Target, UPF0250 protein KDI19_15805 from Gammaproteobacteria (possibly one domain of it): MTTTPRIEFPCDYPVKVIAEAEEGLLHEVVSIAQRHDPTLVMTRVTERMSRNGAYNAITIQLWATGEGQLQRLFEELKECQAVRMVL
Binder, the starting 73-residue minibinder: GNEEEEEENFEEAQKFFVSAALDKLEFWFKNGKSISDFEKFLERNFTDFSKINREKFIKEIIEEVEREFKKRQ

Here is the predicted structure of the unmutated complex.
């Protein structure tokens, strides 16, 4: 999130959360995202498990309204114990 | 888990992370950003991997992402 070419807001932003698989992870991630995008509904959320089931990838098509919103969302998501990477 | 299971989990994790990164990269380029910008973005947004050298893991992910991206061009 720098002075390089910037994303034009508002837009649909594909937030990707890569985490160790854990019961309740999806609910936790979606709850956090909903605080930052009150319009988020489950039809904009997909989940994919790794082949051996050890990892989860959650994709949220977020209605992104600004870089500050994304920064705050990313910081909260990274605080989740199971989360390893947020894109 | 045993040593073989841990190695499979590590390799699986690497493949999984690379796949997710490749998916995001399409969005990234559409918005005018470069591979170098993406590497820095990953470094800032990767959390600690308590049992794995984080720096080495990220480097391996980026190398695979670059290799796979070039194949798809």
């Amino acid at each position: 999130m720098t002075t390089t070419p910037r994303i034009e807001f508002p837009c649909d932003y594909p937030v990707k959360v890569i985490a160790e698989a854990e019961e309740g992870l999806l609910h936790e991630v979606v709850s956090i995202a909903q605080r930052h995008d009150p319009t988020l509904v489950m039809t904009r959320v997909t989940e994919r498990m790794s082949r051996n089931g050890a990892y989860n990838a959650i994709t949220i098509q977020l209605w992104a309204t600004g870089e500050g919103q994304l920064q705050r969302l990313f910081e909260e998501l990274k605080e989740c114990q199971a989360v390893r990477m947020v894109l | 888990g045993n040593e073989e299971e841990e190695e499979e989990n590590f390799e699986e994790a690497q493949k999984f992370f690379v796949s997710a990164a490749l998916d995001k990269l399409e969005f990234w380029f559409k918005n005018g950003k470069s591979i170098s910008d993406f590497e820095k973005f990953l470094e800032r947004n990767f959390t600690d991997f308590s049992k794995i050298n984080r720096e080495k893991f990220i480097k391996e992910i980026i190398e695979e992402v670059e290799r796979e991206f070039k194949k798809r061009q």

The binder lays two helices and nearby loops over a mostly β-strand face of the target. Helix 1 crosses target strand residues K16, I18, R48, Y55 and A57, with I7, Y13 and P14 towards one end and the loop residues S50, R51 and N52 towards the other. Helix 2 and the loop after it meet F74 and K78 on a target helix, and V83 to L87 beside it. The site therefore mixes greasy and aromatic surface with several positive charges. Every structure and every outcome below is a computed prediction, with no laboratory evidence behind it. Each variant is compared with the parent sequence, meaning the best design so far.

Q: On helix 1 of the binder, F27 rests its aromatic ring against the target's I7, Y13 and P14. Does F27P give this binder better predicted affinity for the target than the parent sequence has?

A: No, far poorer predicted affinity, so F27 stays. The model gives no reliable placement for this variant, so there are no new contacts to read. A likely reason is that proline disrupts a helix, and it also removes the aromatic ring.

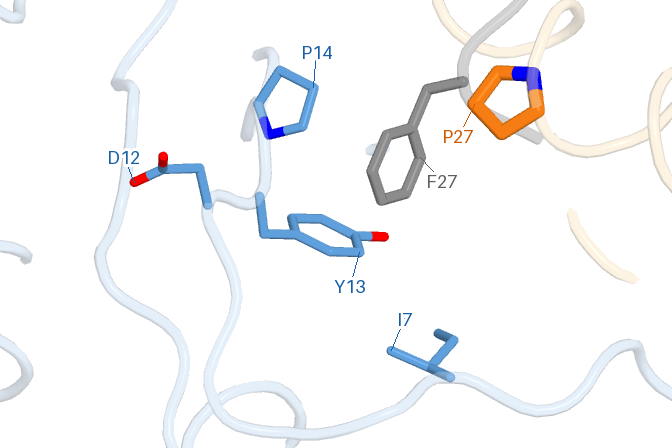
F27P, with the old side chain in gray, the new one in orange and target residues I7, D12, Y13 and P14 in blue. Throughout, dashed lines are the polar contacts of just the one model drawn; only those that persist from model to model count as bonds in the text.

Q: S19, also on helix 1, hydrogen-bonds to the target's R48. Tell me plainly whether S19D is predicted to help or harm the binder's binding.

A: It is predicted to help, by a large margin, and D19 joins the parent sequence. The contacts do not fully explain this: D19 comes only marginally close to R48, and the one gain elsewhere is binder T47 touching V83. A negative charge near a positive one may contribute.

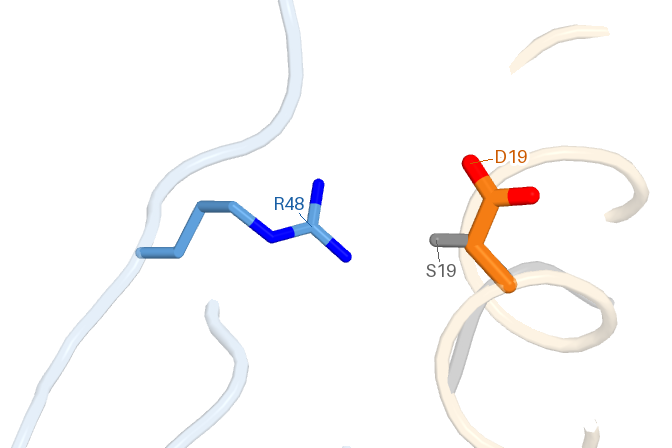
S19D beside target residue R48.

Q: D23 sits one helical turn along from D19 and forms a salt bridge with the target's K16. Would you expect D23K to destabilise the binder–target complex?

A: Yes, the complex is predicted to be destabilised, and D23 is kept. The salt bridge is gone, and K23 places its positive charge close to R48, which is also positive. Repulsion between like charges is the probable cause.

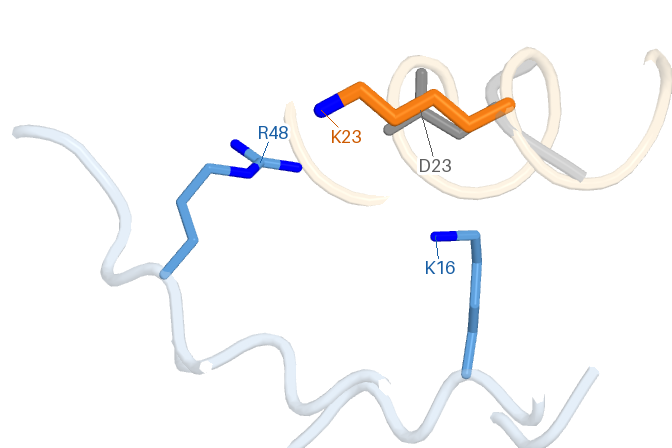
D23K, with target residues K16 and R48.

Q: K24 on helix 1 lies along Y13, K16 and L87 of the target. Its side chain hydrogen-bonds to Y13 and to the backbone of P14 and L87. Can you please tell me, is the K24S variant predicted to be better, worse, or the same as the parent sequence for binding the target?

A: Worse, by prediction, so K24 remains. S24 keeps only the contact with L87. Nearby, binder K33 gains a contact with R6 while F27 loses I7. Serine is probably too short to replace what the long lysine reaches.

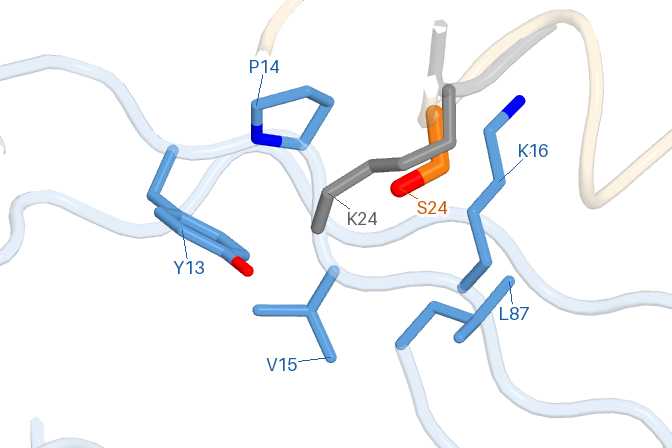
K24S, with target residues Y13, P14, V15, K16 and L87.

Q: Over on helix 2, L42 lies against the target's M85 and L87. Summarise the predicted binding consequence of the L42F variant for the target.

A: Reduced binding is predicted, and L42 stays in the parent sequence. F42 touches the same two residues, so the contact list does not account for the loss. Perhaps the larger ring fits less comfortably here.

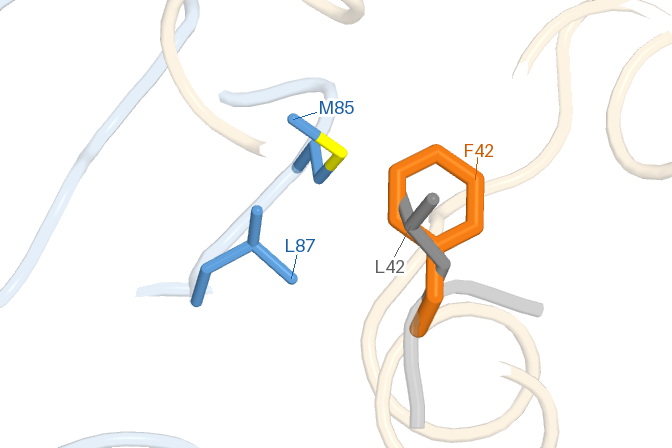
L42F against target residues M85 and L87.

Q: A20 on helix 1 makes one small greasy contact, with the target's I18. State whether A20E is predicted to be favourable or unfavourable for binding.

A: Favourable, by prediction, and E20 is carried forward alongside D19. E20 forms salt bridges with both K16 and R48, still touches I18, and adds A57. Binder L42 loses its contact with M85. The gain plausibly comes from placing a negative charge between two positive ones.

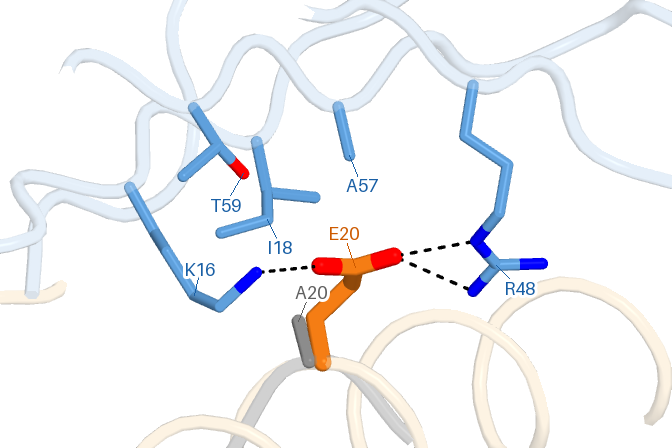
A20E, with target residues K16, I18, R48, A57 and T59.

Q: D19, now in the parent sequence, has only a marginal contact with the target's R48. Does D19E give this binder better predicted affinity for the target than the parent sequence has?

A: No, about equal predicted affinity, so D19 is retained. The longer E19 does form a salt bridge with R48, yet the prediction hardly moves. Both residues carry the same negative charge, which may matter more here than the modelled contact.

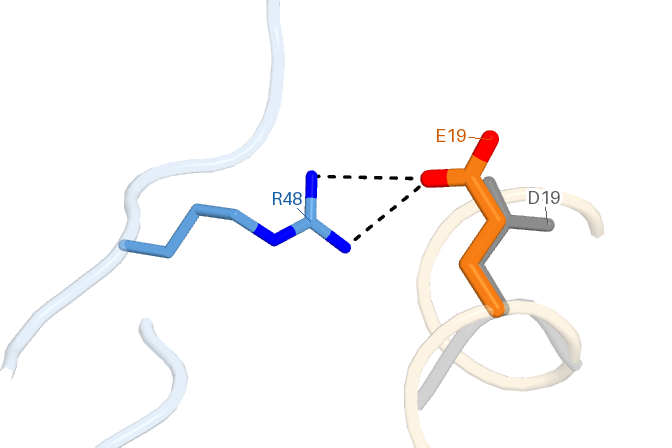
D19E beside target residue R48.

Q: F27 returns, still against the target's I7, Y13 and P14. Tell me plainly whether F27L is predicted to help or harm the binder's binding.

A: It is predicted to harm binding severely, and F27 stays. L27 holds on to Y13 and P14 but loses I7. Leucine is greasy and suits a helix, so the missing aromatic ring is the likelier problem.

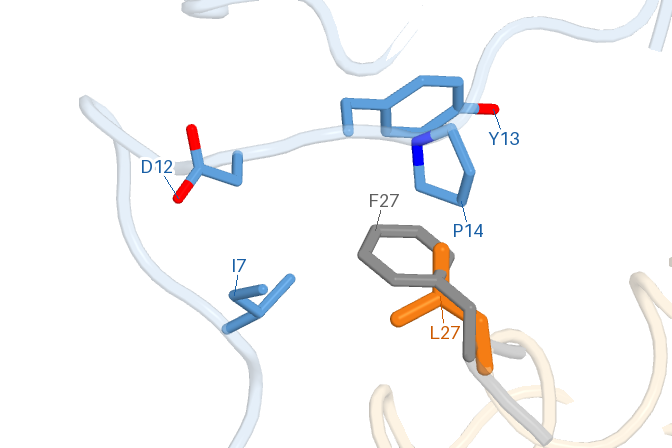
F27L, with target residues I7, D12, Y13 and P14.

Q: K33, in the loop after helix 1, touches the target's I7. Would you expect K33Y to destabilise the binder–target complex?

A: Yes, the complex is predicted to be strongly destabilised, so K33 is kept. Y33 still meets I7 and even adds R6, so the contacts do not explain the result. An extra contact in the model is no guarantee of a better prediction.

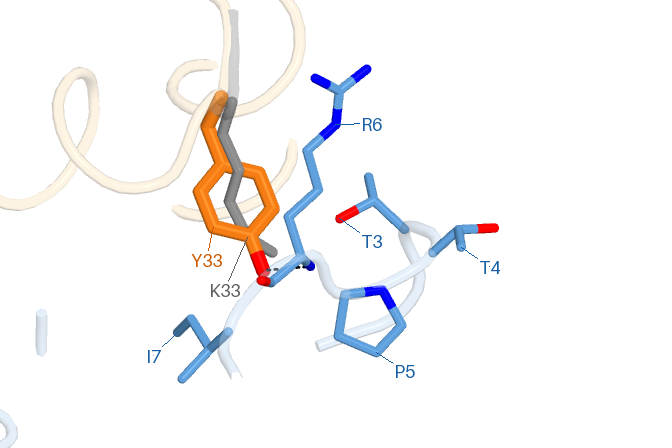
K33Y, with target residues T3, T4, P5, R6 and I7.

Q: E20, carried in the parent sequence, forms salt bridges with the target's K16 and R48 and lies against I18 and A57. Can you please tell me, is the E20Y variant predicted to be better, worse, or the same as the parent sequence for binding the target?

A: Far worse, by prediction, and E20 remains. Y20 touches all four of the same target residues but has no charge to pair with K16 or R48. Binder D19 now forms a salt bridge with R48, which evidently does not make up for the change.

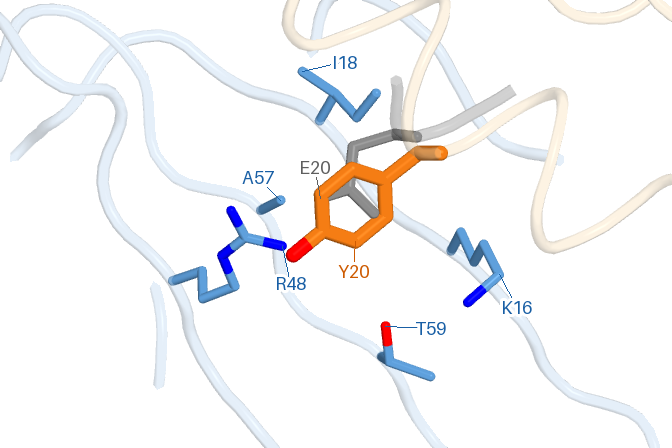
E20Y, with target residues K16, I18, R48, A57 and T59.

Q: Now keep the negative charge at position 20 but shorten the side chain; E20 still bridges the target's K16 and R48 and touches I18 and A57. Summarise the predicted binding consequence of the E20D variant for the target.

A: Strongly reduced binding is predicted, so the parent sequence keeps E20. D20 retains the salt bridge with R48 and the contact with I18, but only touches K16 and loses A57. Binder E12 picks up a salt bridge with R51. Aspartate is probably too short to serve both positive residues.

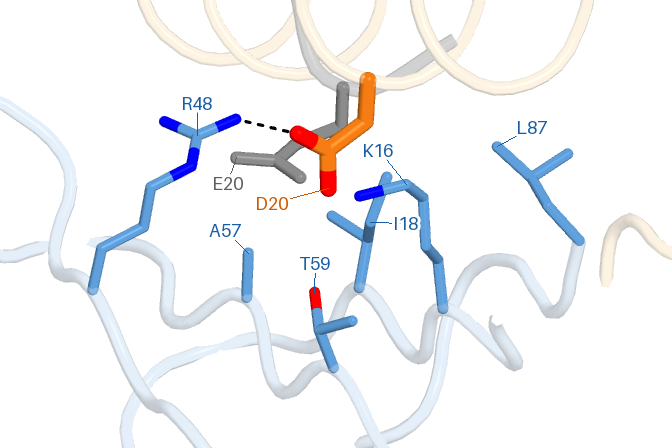
E20D, with target residues K16, I18, R48, A57, T59 and L87.

Q: On helix 2, R44 meets the target's K78 through a hydrogen bond from its own backbone, not its side chain. State whether R44N is predicted to be favourable or unfavourable for binding.

A: Neither; it looks neutral in the prediction, and R44 stays. N44 makes the same backbone hydrogen bond to K78. Since the side chain has no listed contact before or after, a neutral result makes sense.

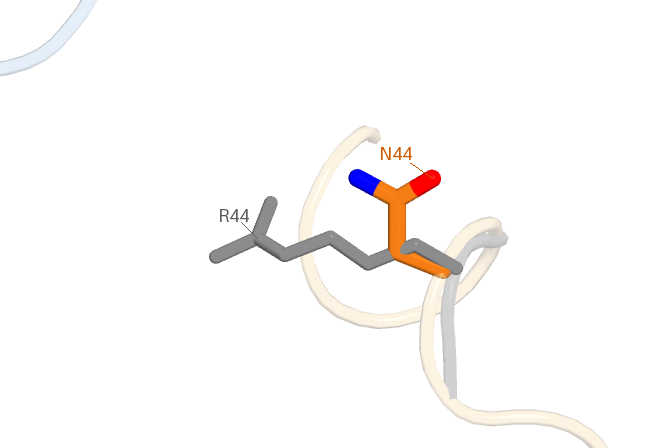
R44N, where no target residue is close enough to be drawn.

Q: T47, in the loop after helix 2, touches the target's K78, V83 and R84. Its side chain hydrogen-bonds to the backbone of V83, and its backbone pairs with that of R84. Does T47L give this binder better predicted affinity for the target than the parent sequence has?

A: No, poorer predicted affinity, so T47 remains. L47 touches the same three residues and keeps the backbone pairing with R84, but the hydrogen bond to V83 is lost. Leucine's side chain cannot form one, which is the likely cost.

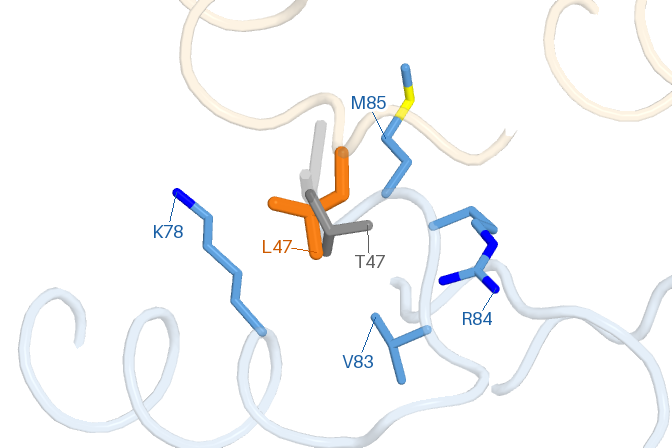
T47L, with target residues K78, V83, R84 and M85.

Q: F41 on helix 2 lies against the target's F74 and L87. Tell me plainly whether F41L is predicted to help or harm the binder's binding.

A: It is predicted to harm binding, and F41 is kept. L41 still meets L87 but loses F74. Binder F38 gains a contact with L87 and N45 one with V86, without rescuing the prediction. The smaller, non-aromatic side chain probably leaves F74 poorly covered.

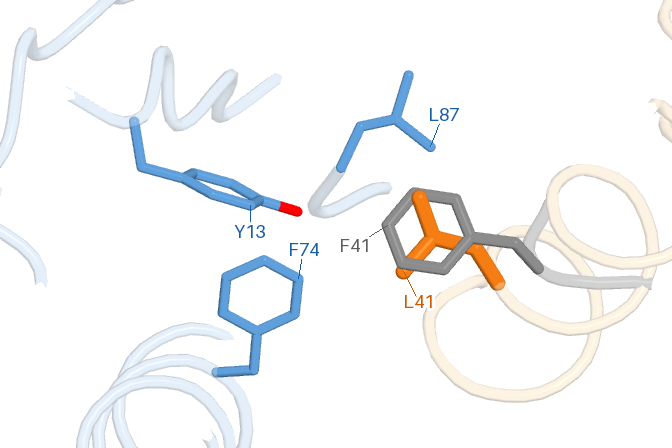
F41L, with target residues Y13, F74 and L87.

Q: The same F41, touching F74 and L87 on the target, can also be made larger while staying aromatic. Would you expect F41W to destabilise the binder–target complex?

A: Yes, the complex is predicted to be destabilised, so F41 stays again. W41 touches both F74 and L87, so the contacts give no clear reason. Tryptophan's extra bulk may be hard to fit.

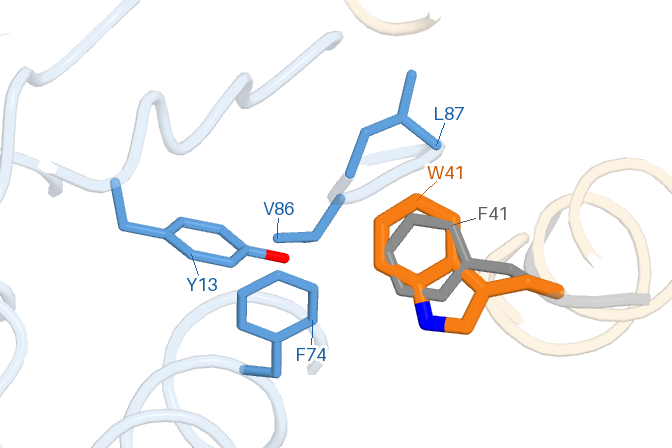
F41W, with target residues Y13, F74, V86 and L87.

Q: D23 on helix 1 still holds its salt bridge with the target's K16. Can you please tell me, is the D23M variant predicted to be better, worse, or the same as the parent sequence for binding the target?

A: About the same, by prediction, and D23 is retained. M23 gives up the salt bridge but lies against both K16 and R48. Set beside the poorer D23K, this suggests that the position tolerates losing its negative charge better than gaining a positive one.

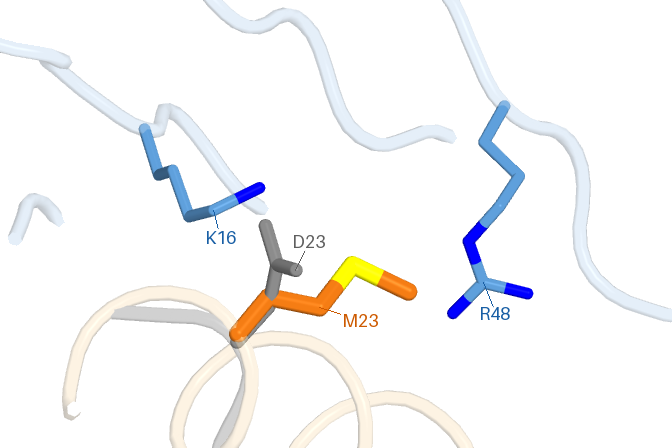
D23M, with target residues K16 and R48.

Q: One more substitution at F27, which touches the target's I7, Y13 and P14. Summarise the predicted binding consequence of the F27I variant for the target.

A: Reduced binding is predicted, and F27 stays. I27 keeps only P14. As with leucine, a greasy side chain without the aromatic ring seems not to be enough. Yet F27L keeps more contacts and is predicted to fall further, so contacts alone do not rank the two.

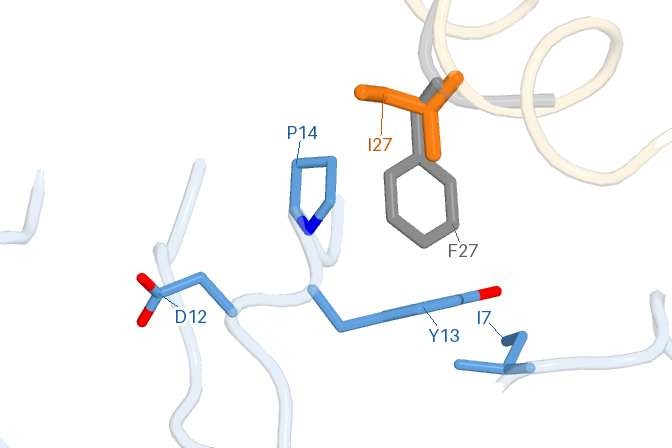
F27I, with target residues I7, D12, Y13 and P14.

Q: E12, near the start of helix 1, touches the target's R51 and N52, and its side chain hydrogen-bonds to the backbone of R51. State whether E12S is predicted to be favourable or unfavourable for binding.

A: Neither; it looks neutral in the prediction, so E12 remains. S12 has just a faint contact with R51 left. The contacts E12 makes here therefore seem to add little to the predicted binding.

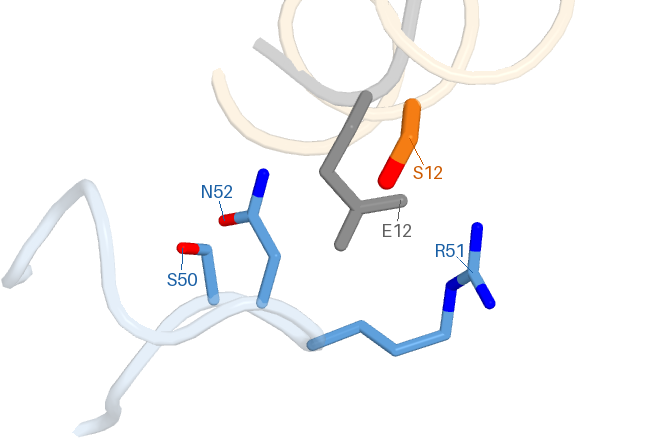
E12S, with target residues S50, R51 and N52.

The best design overall is the starting binder with two substitutions, S19D and A20E, and it is predicted to bind far better than the start: GNEEEEEENFEEAQKFFVDEALDKLEFWFKNGKSISDFEKFLERNFTDFSKINREKFIKEIIEEVEREFKKRQ

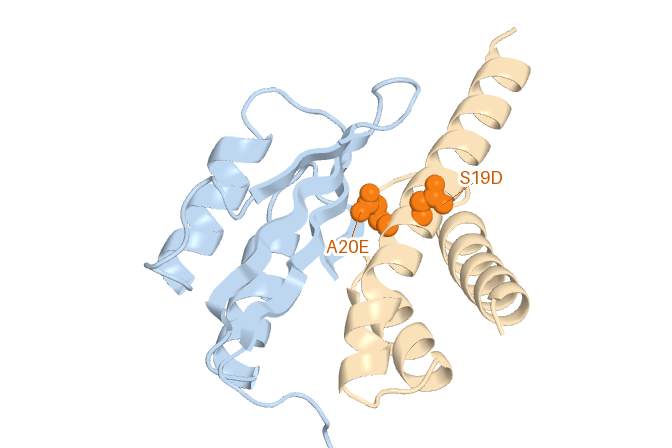
The whole final complex, with the target in pale blue, the binder in pale orange and the side chains that differ from the start as orange spheres.

Q: What does this target want from a binder, as far as these predictions go?

A: They favor negative charge on helix 1 facing K16 and R48. At position 20 length matters as well as charge: glutamate is preferred to alanine, tyrosine and aspartate. At 19, aspartate and glutamate do equally well, and both are favored over serine, though the reason is less certain. Position 23 accepts aspartate or methionine, but lysine is best avoided.

Around the charges, the predictions favor phenylalanine at 27, against I7, Y13 and P14, over leucine, isoleucine and especially proline. Phenylalanine is also favored at 41, against F74 and L87, over both leucine and tryptophan, and leucine at 42 over phenylalanine. Lysine at 24 and threonine at 47 appear to earn their places through side-chain hydrogen bonds that their replacements lose. Lysine at 33 is better left alone than changed to tyrosine, for reasons the contacts do not show. Positions 12 and 44 look tolerant of the one change tried at each, which may leave them free for other design needs.